Researcher: The target is 4-diphosphocytidyl-2-C-methyl-D-erythritol kinase from Mycobacterium tuberculosis.

Target sequence: MSASDGNTAELWVPTGSVTVRVPGKVNLYLAVGDRREDGYHELTTVFHAVSLVDEVTVRNADVLSLELVGEGADQLPTDERNLAWQAAELMAEHVGRAPDVSIMIDKSIPVAGGMAGGSADAAAVLVAMNSLWELNVPRRDLRMLAARLGSDVPFALHGGTALGTGRGEELATVLSRNTFHWVLAFADSGLLTSAVYNELDRLREVGDPPRLGEPGPVLAALAAGDPDQLAPLLGNEMQAAAVSLDPALARALRAGVEAGALAGIVSGSGPTCAFLCTSASSAIDVGAQLSGAGVCRTVRVATGPVPGARVVSAPTEV

Starting minibinder: MSKSIDELIEEHKAEANGDEDYPEFARVLVKSNSASYQEQFDKMSDEELDEFFSKLAKAWAERH

This is the structural model for those sequences.
């Protein structure tokens, strides 16, 4: 409520906030179709949410604002160029309100790292505003809004493990047993997704790199919950393009396997590498060895699958 | 005797401007984690493999 005259029925401003936790993703399988006439590529991918999360806090305010702290925060805009800002505008427009909120993001998901951190933040804002304003927007409508923001935003809402088609926004839940253990290696700098797609297209025009087979074997390994079965099935058709743009990725991929990982893969368009490990203790050992190898900026141990965007703190007064 | 994949990669390094990063790039493409890729390469003749690595090295040279 307004503090200037004590109490007005038309002005209700709760002092509480909503905090949403949202995971980054890796791609266990990423097949990329040829570039279409409209400039898009058809995708078939298996998304996997991992325990590396951003926390997004939203509260009512006089004007839309965005603040970032944590991993890579100084590299990101705090205005309409940020997808979290756009998510607030889109949610407010959807319900016919001004986007009068403040957003604070505590980032852990690497910037431009192929783990969809910006998409995760956007998904978190949709969920946070839905809760803060008590809008009760159905999950189906949130997914439609998410798809408008970006093709990876729907998976950040979904979480877990899912088969993605179209541009990645059409999701089917995948049966996945047991916890998988990962080591994530962050590169010194990011890669633009568009640059990686352009390089893939170029390589296909001149070199004709091989294509992945069908995703069925990956789905079977996930249903079995067996990391030894999954490891040889990980595949990413963007990987060669990412390595062409950043050759240091080849050294990182080799170092992780030499450190004892079952397999390594570039996540999405990169440059983050994800290494599948046989166990929690193996992941700790691989992570320690990678930290000492000088092939990456930062090493994080993670698990998956984990839930999608979810409220972890909400105001009790409303 | 057929040449190994590693020998073919090294033979085409000159076409990649002698760039020491090219052999590592080519190995990532061929030897990284996908059984499907390995099966595809195993089915190729020596001539098909040689042509593939020549094209790949030229694509590298155009970027680098």
């Amino acid at each position: 409520m307004s503090a200037s005259d004590g109490n007005t029925a038309e002005l209700w401003v709760p002092t509480g906030s909503v905090t949403v936790r949202v995971p980054g993703k890796v791609n266990l399988y990423l097949a990329v179709g040829d570039r279409r006439e409209d400039g898009y590529h058809e995708l078939t991918t298996v998304f996997h949410a991992v325990s590396l999360v951003d926390e997004v806090t939203v509260r009512n305010a006089d004007v839309l604002s965005l603040e970032l702290v944590g991993e890579g925060a100084d590299q990101l805009p705090t205005d309409e160029r940020n997808l979290a800002w756009q998510a607030a505008e889109l949610m407010a427009e959807h319900v016919g309100r001004a986007p009068d909120v403040s957003i604070m993001i505590d980032k852990s998901i690497p910037v431009a790292g192929g783990m969809a951190g910006g998409s995760a933040d956007a998904a978190a804002v949709l969920v946070a505003m839905n809760s803060l304003w008590e809008l009760n927007v159905p999950r189906r409508d949130l997914r439609m809004l998410a798809a408008r923001l970006g093709s990876d935003v729907p998976f950040a809402l979904h979480g877990g493990t899912a088969l993605g088609t179209g541009r990645g926004e059409e999701l089917a839940t995948v049966l996945s047993r047991n916890t998988f253990h990962w080591v994530l290696a962050f590169a010194d700098s990011g890669l633009l997704t568009s640059a990686v797609y352009n390089e893939l297209d170029r390589l296909r025009e001149v070199g004709d790199p091989p294509r992945l087979g069908e995703p069925g074997p990956v789905l079977a390994a996930l249903a079995a919950g067996d990391p030894d079965q999954l490891a040889p099935l990980l595949g990413n058709e963007m990987q060669a393009a990412a390595v062409s743009l950043d050759p240091a990725l080849a050294r990182a991929l080799r170092a992780g396997v030499e450190a004892g990982a079952l397999a390594g893969i570039v996540s999405g368009s990169g440059p983050t590498c994800a290494f599948l490990c046989t166990s929690a203790s193996s992941a700790i050992d691989v992570g320690a060895q990678l930290s000492g190898a000088g092939v990456c900026r930062t090493v994080r141990v993670a698990t998956g699958p984990v839930p999608g965007a979810r409220v972890v703190s909400a105001p009790t007064e409303v | 005797m057929s040449k190994s994949i590693d020998e073919l990669i090294e033979e085409h390094k000159a076409e990649a401007n002698g760039d020491e990063d090219y052999p590592e790039f080519a190995r990532v493409l061929v030897k990284s984690n996908s059984a499907s890729y390995q099966e595809q390469f195993d089915k190729m003749s020596d001539e098909e493999l040689d042509e593939f690595f020549s094209k790949l090295a030229k694509a590298w040279a155009e970027r680098h």

Modeller: Every structure and outcome here is a computed prediction, untested by experiment.

Researcher: What does N33Q, in a binder loop, do?

Modeller: It is superior by the score. N33 only grazes the target, whereas Q33, probably through its longer reach, hydrogen-bonds to the backbone of target N236 and rests against Q239. Binder S34 also gains a backbone hydrogen bond with target L234. This design becomes the parent.

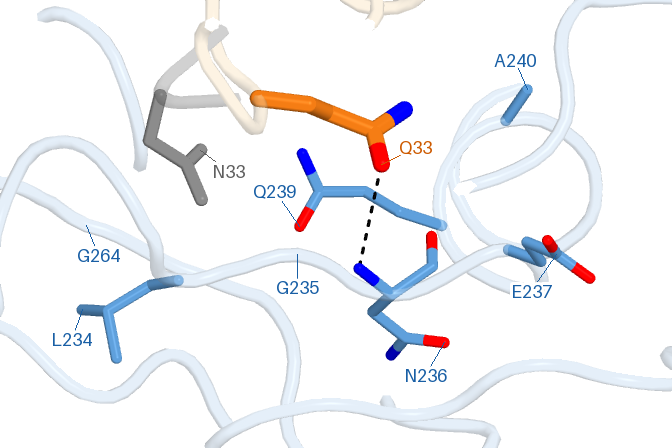
Binder replacement N33Q, with the old side chain gray, the new one orange and target residues, including N236 and Q239, blue. Throughout, dashed lines are the polar contacts of just the one model drawn; the text counts only contacts that most of the models share.

Researcher: And F52T with W60H, in binder helix 4?

Modeller: The calculation strongly disfavors them. In the parent, F52 lies against target G207 and P209, and W60 against target P247. The variant has no reliable placement. Smaller, more polar side chains may give up needed hydrophobic packing, but either replacement could be responsible.

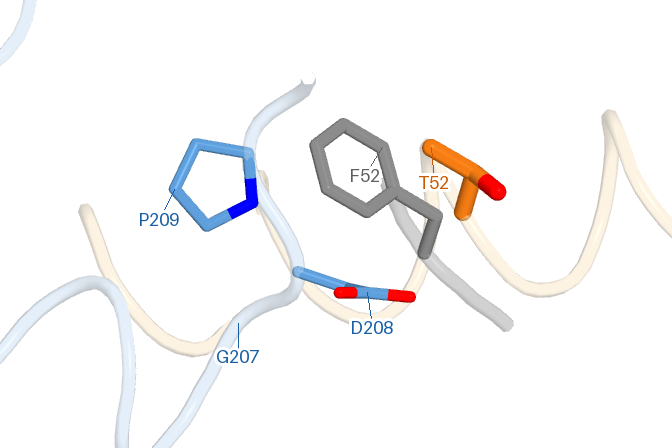
Binder F52T beside target G207, D208 and P209.

Researcher: What about E24R in binder helix 2 with A59S in helix 4?

Modeller: That pair is inferior by the score. E24 forms a salt bridge with target R254, while R24 sits against target R251, positive beside positive. Like alanine, S59 hydrogen-bonds to target R202 and touches V206. Binder Q33 and A35 also lose their hydrogen bonds to the target. Repulsion is a plausible cause, though not isolated.

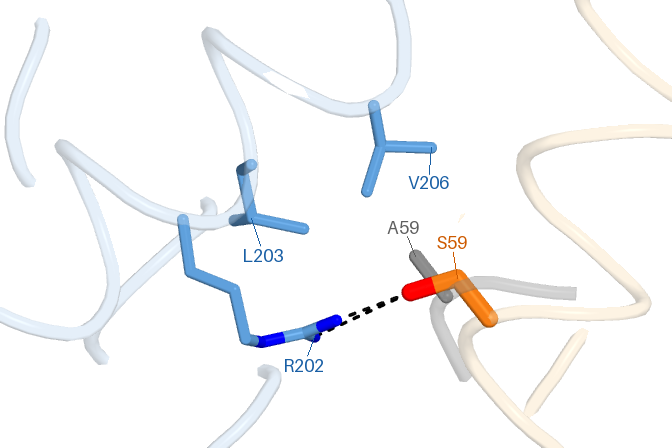
Binder A59S with target R202, L203 and V206.

Researcher: How does A35E, in binder helix 3, fare?

Modeller: It is disfavored by the calculation. A35 shares a backbone hydrogen bond with target P232, but E35 makes no lasting contact. Binder Q33 loses its partners too, and V28 leaves target L253, suggesting that glutamate unsettles this stretch.

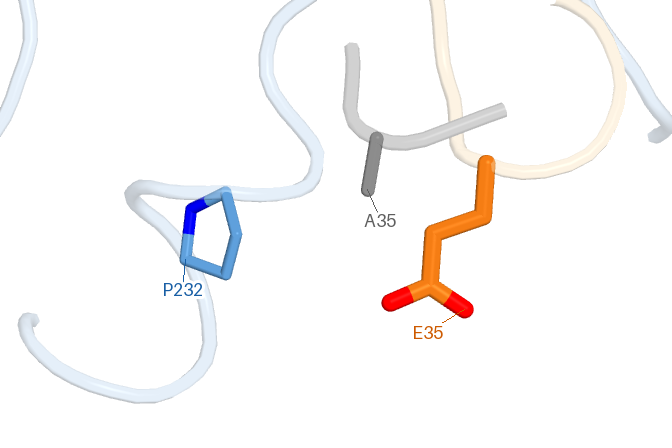
Binder A35E next to target P232.

Researcher: Suppose that helix takes S36D and Y37Q.

Modeller: The result is inferior by the score. Binder position 36 only skims the target either way, and Q37 keeps tyrosine's hydrogen bond to the target P210 backbone and its packing along P210, R211 and L212. The cost may be indirect, since binder Q33 and S34 lose their hydrogen bonds to the target.

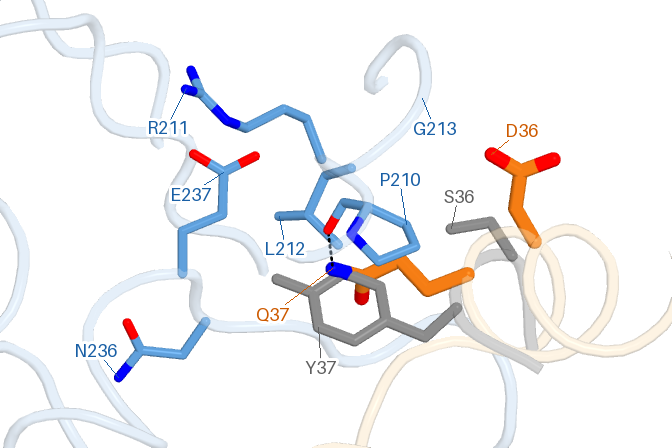
Binder S36D and Y37Q along target P210 through G213.

Researcher: What happens with S34V and H64N, both in binder loops?

Modeller: They are far inferior by the score. The parent's S34 and H64 hydrogen-bond to the target backbone at L234 and S244, respectively. The variant cannot be placed with confidence. Branched valine might strain its loop, or asparagine might fall short of its partner, but this step cannot separate the two.

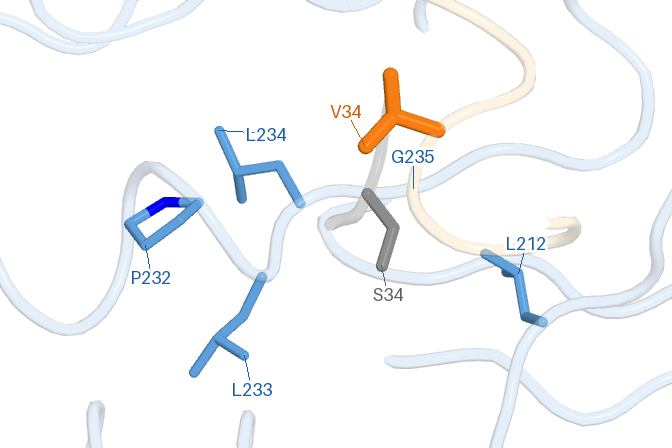
Binder S34V, overlaid on the parent's pose, near target P232 through G235.

Researcher: And F25R, in binder helix 2?

Modeller: The calculation disfavors it heavily. F25 nestles among target L203, A240, V243 and S244, and with arginine no dependable arrangement emerges. This mostly nonpolar patch probably offers little compensation for burying a charge.

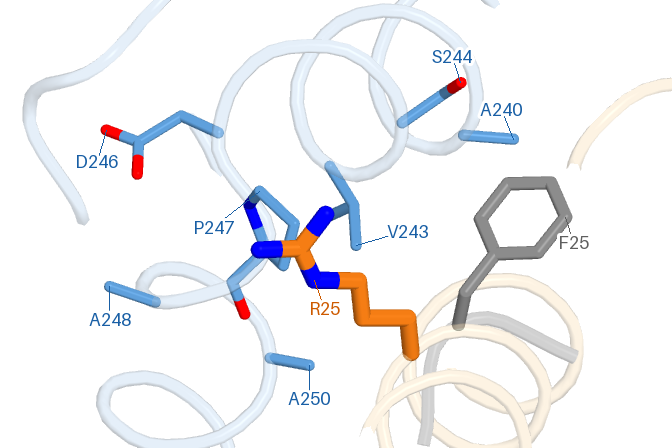
Binder F25R, overlaid on the parent's pose, with target A240, V243 and S244.

Researcher: What does Y37F do in binder helix 3?

Modeller: By the score, it is inferior. The ring still lies along target P210, R211 and L212, but the hydrogen bond to the P210 backbone disappears with the hydroxyl. A new bond from binder S32 to target Q239 apparently does not make up for it.

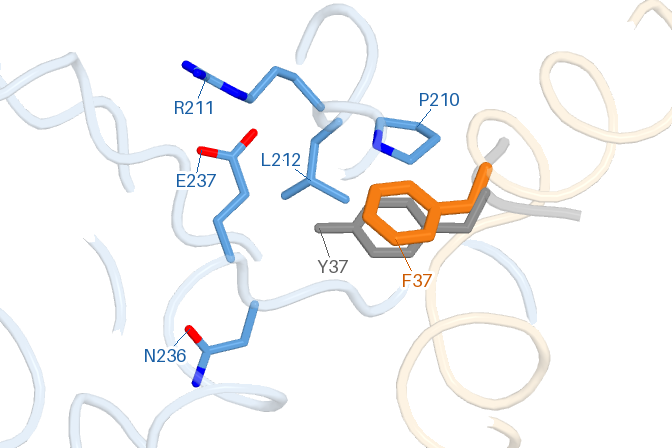
Binder Y37F against target P210, R211 and L212.

Researcher: How about E24M, in binder helix 2?

Modeller: This replacement is disfavored by the calculation. Methionine touches target A250 and R251 but gives up the salt bridge to R254. Since it adds no repulsion, the negative charge itself seems useful beside these arginines.

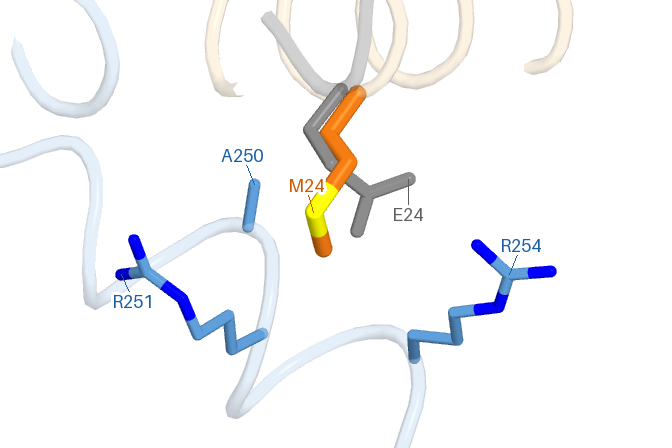
Binder E24M with target A250, R251 and R254.

Researcher: And E24R combined with F41K, in binder helix 3?

Modeller: That design is far inferior by the score. The parent pairs E24 with target R254 and rests F41 on target P210, while the variant's position is uncertain. The drop exceeds that for E24R with A59S, so trading the ring for a charge probably adds harm, although F41K is not seen alone.

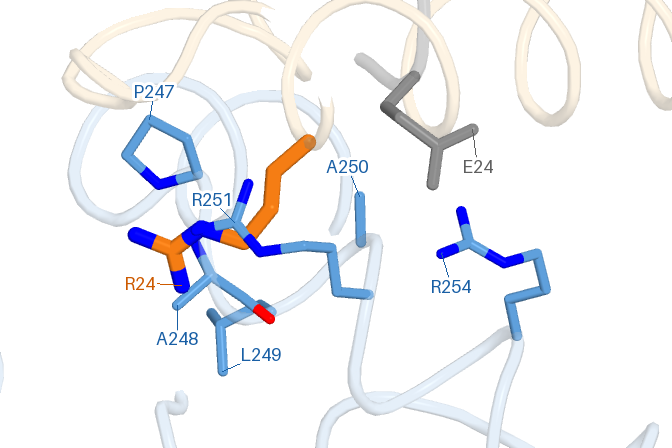
Binder E24R, overlaid on the parent's pose, near target R251 and R254.

Researcher: What comes of R63K, in binder helix 4?

Modeller: The calculation disfavors it. Lysine keeps the salt bridge to target E199 but leans on R202 in place of L245. Binder Q33 also shifts toward target L233, L234 and G264. Charge alone seems insufficient, and arginine's broader tip may fit better.

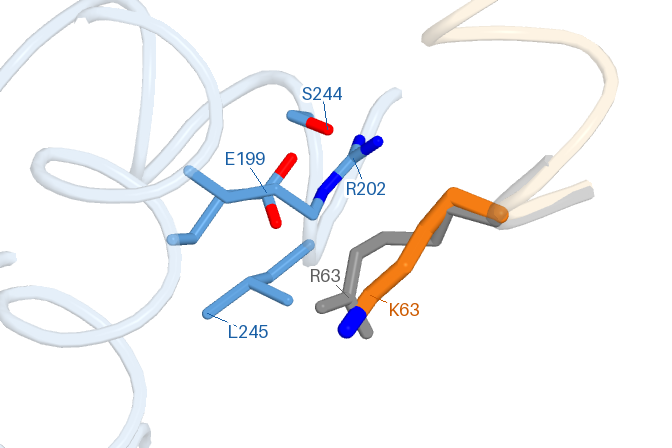
Binder R63K among target E199, R202 and L245.

Researcher: What about S34N with A35K, where the binder's loop enters helix 3?

Modeller: Together they are favored by the calculation, and join N33Q in the new parent. N34 hydrogen-bonds to the target L234 backbone, which S34 engaged through its own backbone, and K35 retains the backbone bond with target P232. Binder Q33 loses target N236 and Q239, and binder F52 loses target G207. These contacts do not explain the gain, and neither replacement can take sole credit.

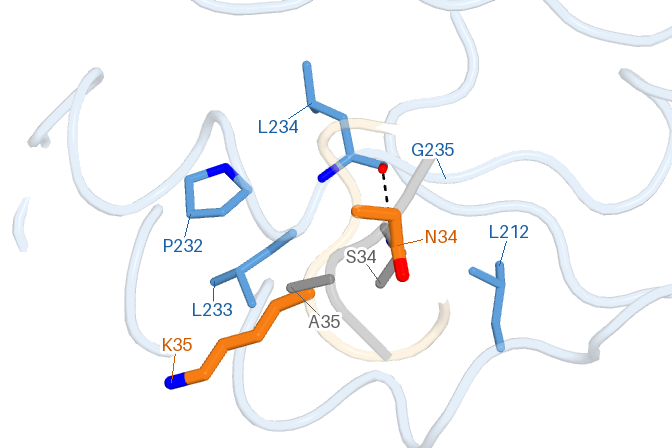
Binder S34N and A35K beside target P232 through G235.

Researcher: How does W60Y, in binder helix 4, compare with that parent?

Modeller: It comes out inferior by the score. Tryptophan sits against target P247, which tyrosine only brushes. Proline rings pack well on aromatic faces, and the smaller ring probably covers too little.

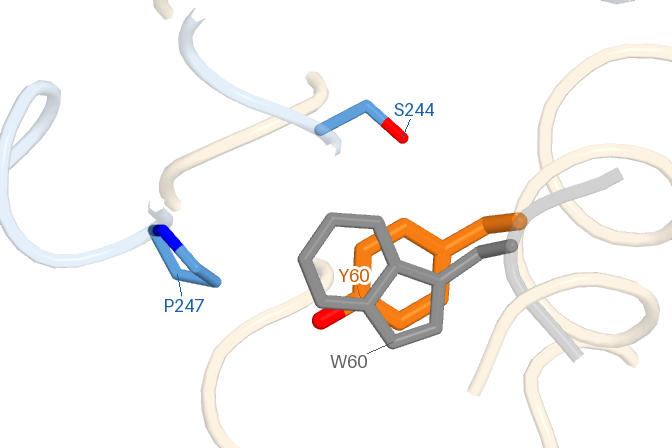
Binder W60Y near target S244 and P247.

Researcher: And Y37A, in binder helix 3?

Modeller: The calculation disfavors this step. Alanine still touches target P210 but loses the hydrogen bond and the packing against R211 and L212. Binder N34, K35 and S36 lose their bonds to the target backbone, despite some new packing nearby. Tyrosine may help seat the whole segment.

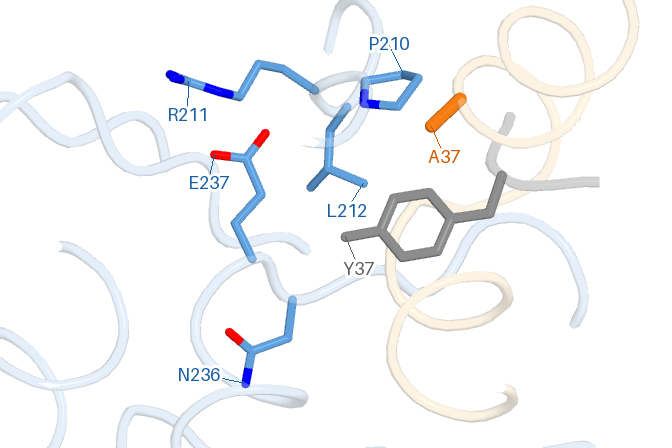
Binder Y37A with target P210, R211 and L212.

Researcher: What does Y22F do in binder helix 2?

Modeller: It is superior by the score and is carried forward. Neither ring makes a persistent target contact, but binder L29 gains packing with target P210, and binder K35 with target P232. Removing the hydroxyl may adjust the binder's own packing, though the contacts give no direct explanation.

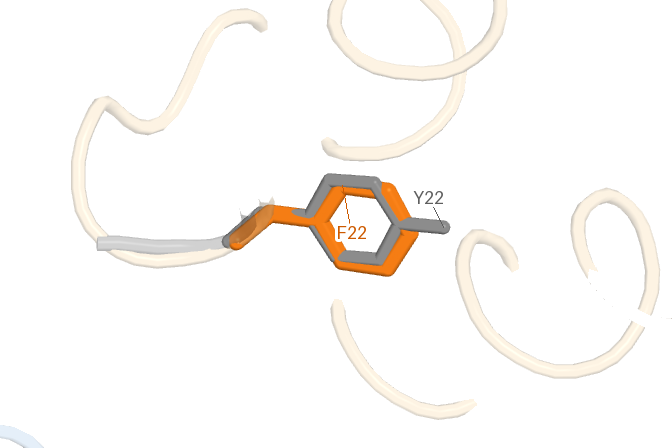
Binder Y22F, with no target residue close enough to draw.

Researcher: Which design is best overall?

Modeller: The one carrying Y22F, N33Q, S34N and A35K. It is far superior to the start by the score, and its interface is confidently predicted.

Final sequence: MSKSIDELIEEHKAEANGDEDFPEFARVLVKSQNKSYQEQFDKMSDEELDEFFSKLAKAWAERH

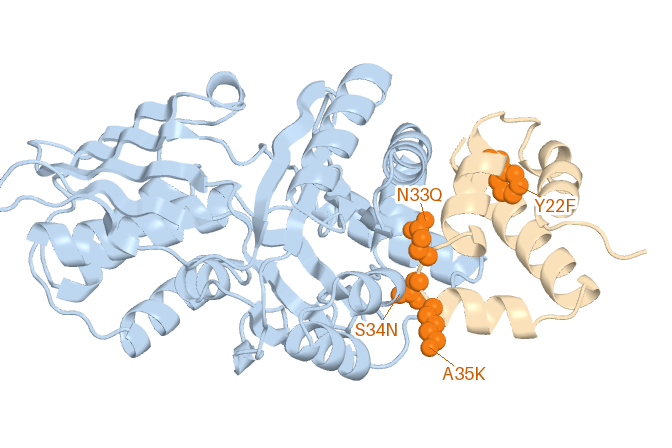
The whole final complex, with the target pale blue, the binder pale orange and side chains that differ from the start as orange spheres.

Researcher: What does this target want from a binder?

Modeller: The predictions favor a nonpolar center, with binder F25 and V28 on the patch around target V243, and aromatic rings on the target's prolines: W60 on P247, and Y37, F41 and F52 on P210. Binder position 37 appears to need both ring and hydroxyl, while the evidence for F41 and F52 comes from paired replacements.

They also favor complementary charges, with binder E24 facing target R254 and binder R63 facing target E199. Binder D21 and E62 form salt bridges to target R251 and R202, though no step varies them or V28. In the binder, glutamine suits position 33, N34 and K35 work as a pair along the target backbone, and phenylalanine suits position 22, away from the target.

The predictions argue against putting charge into the nonpolar center, shrinking the interface aromatics, removing the acid at binder position 24 or adding glutamate at 35.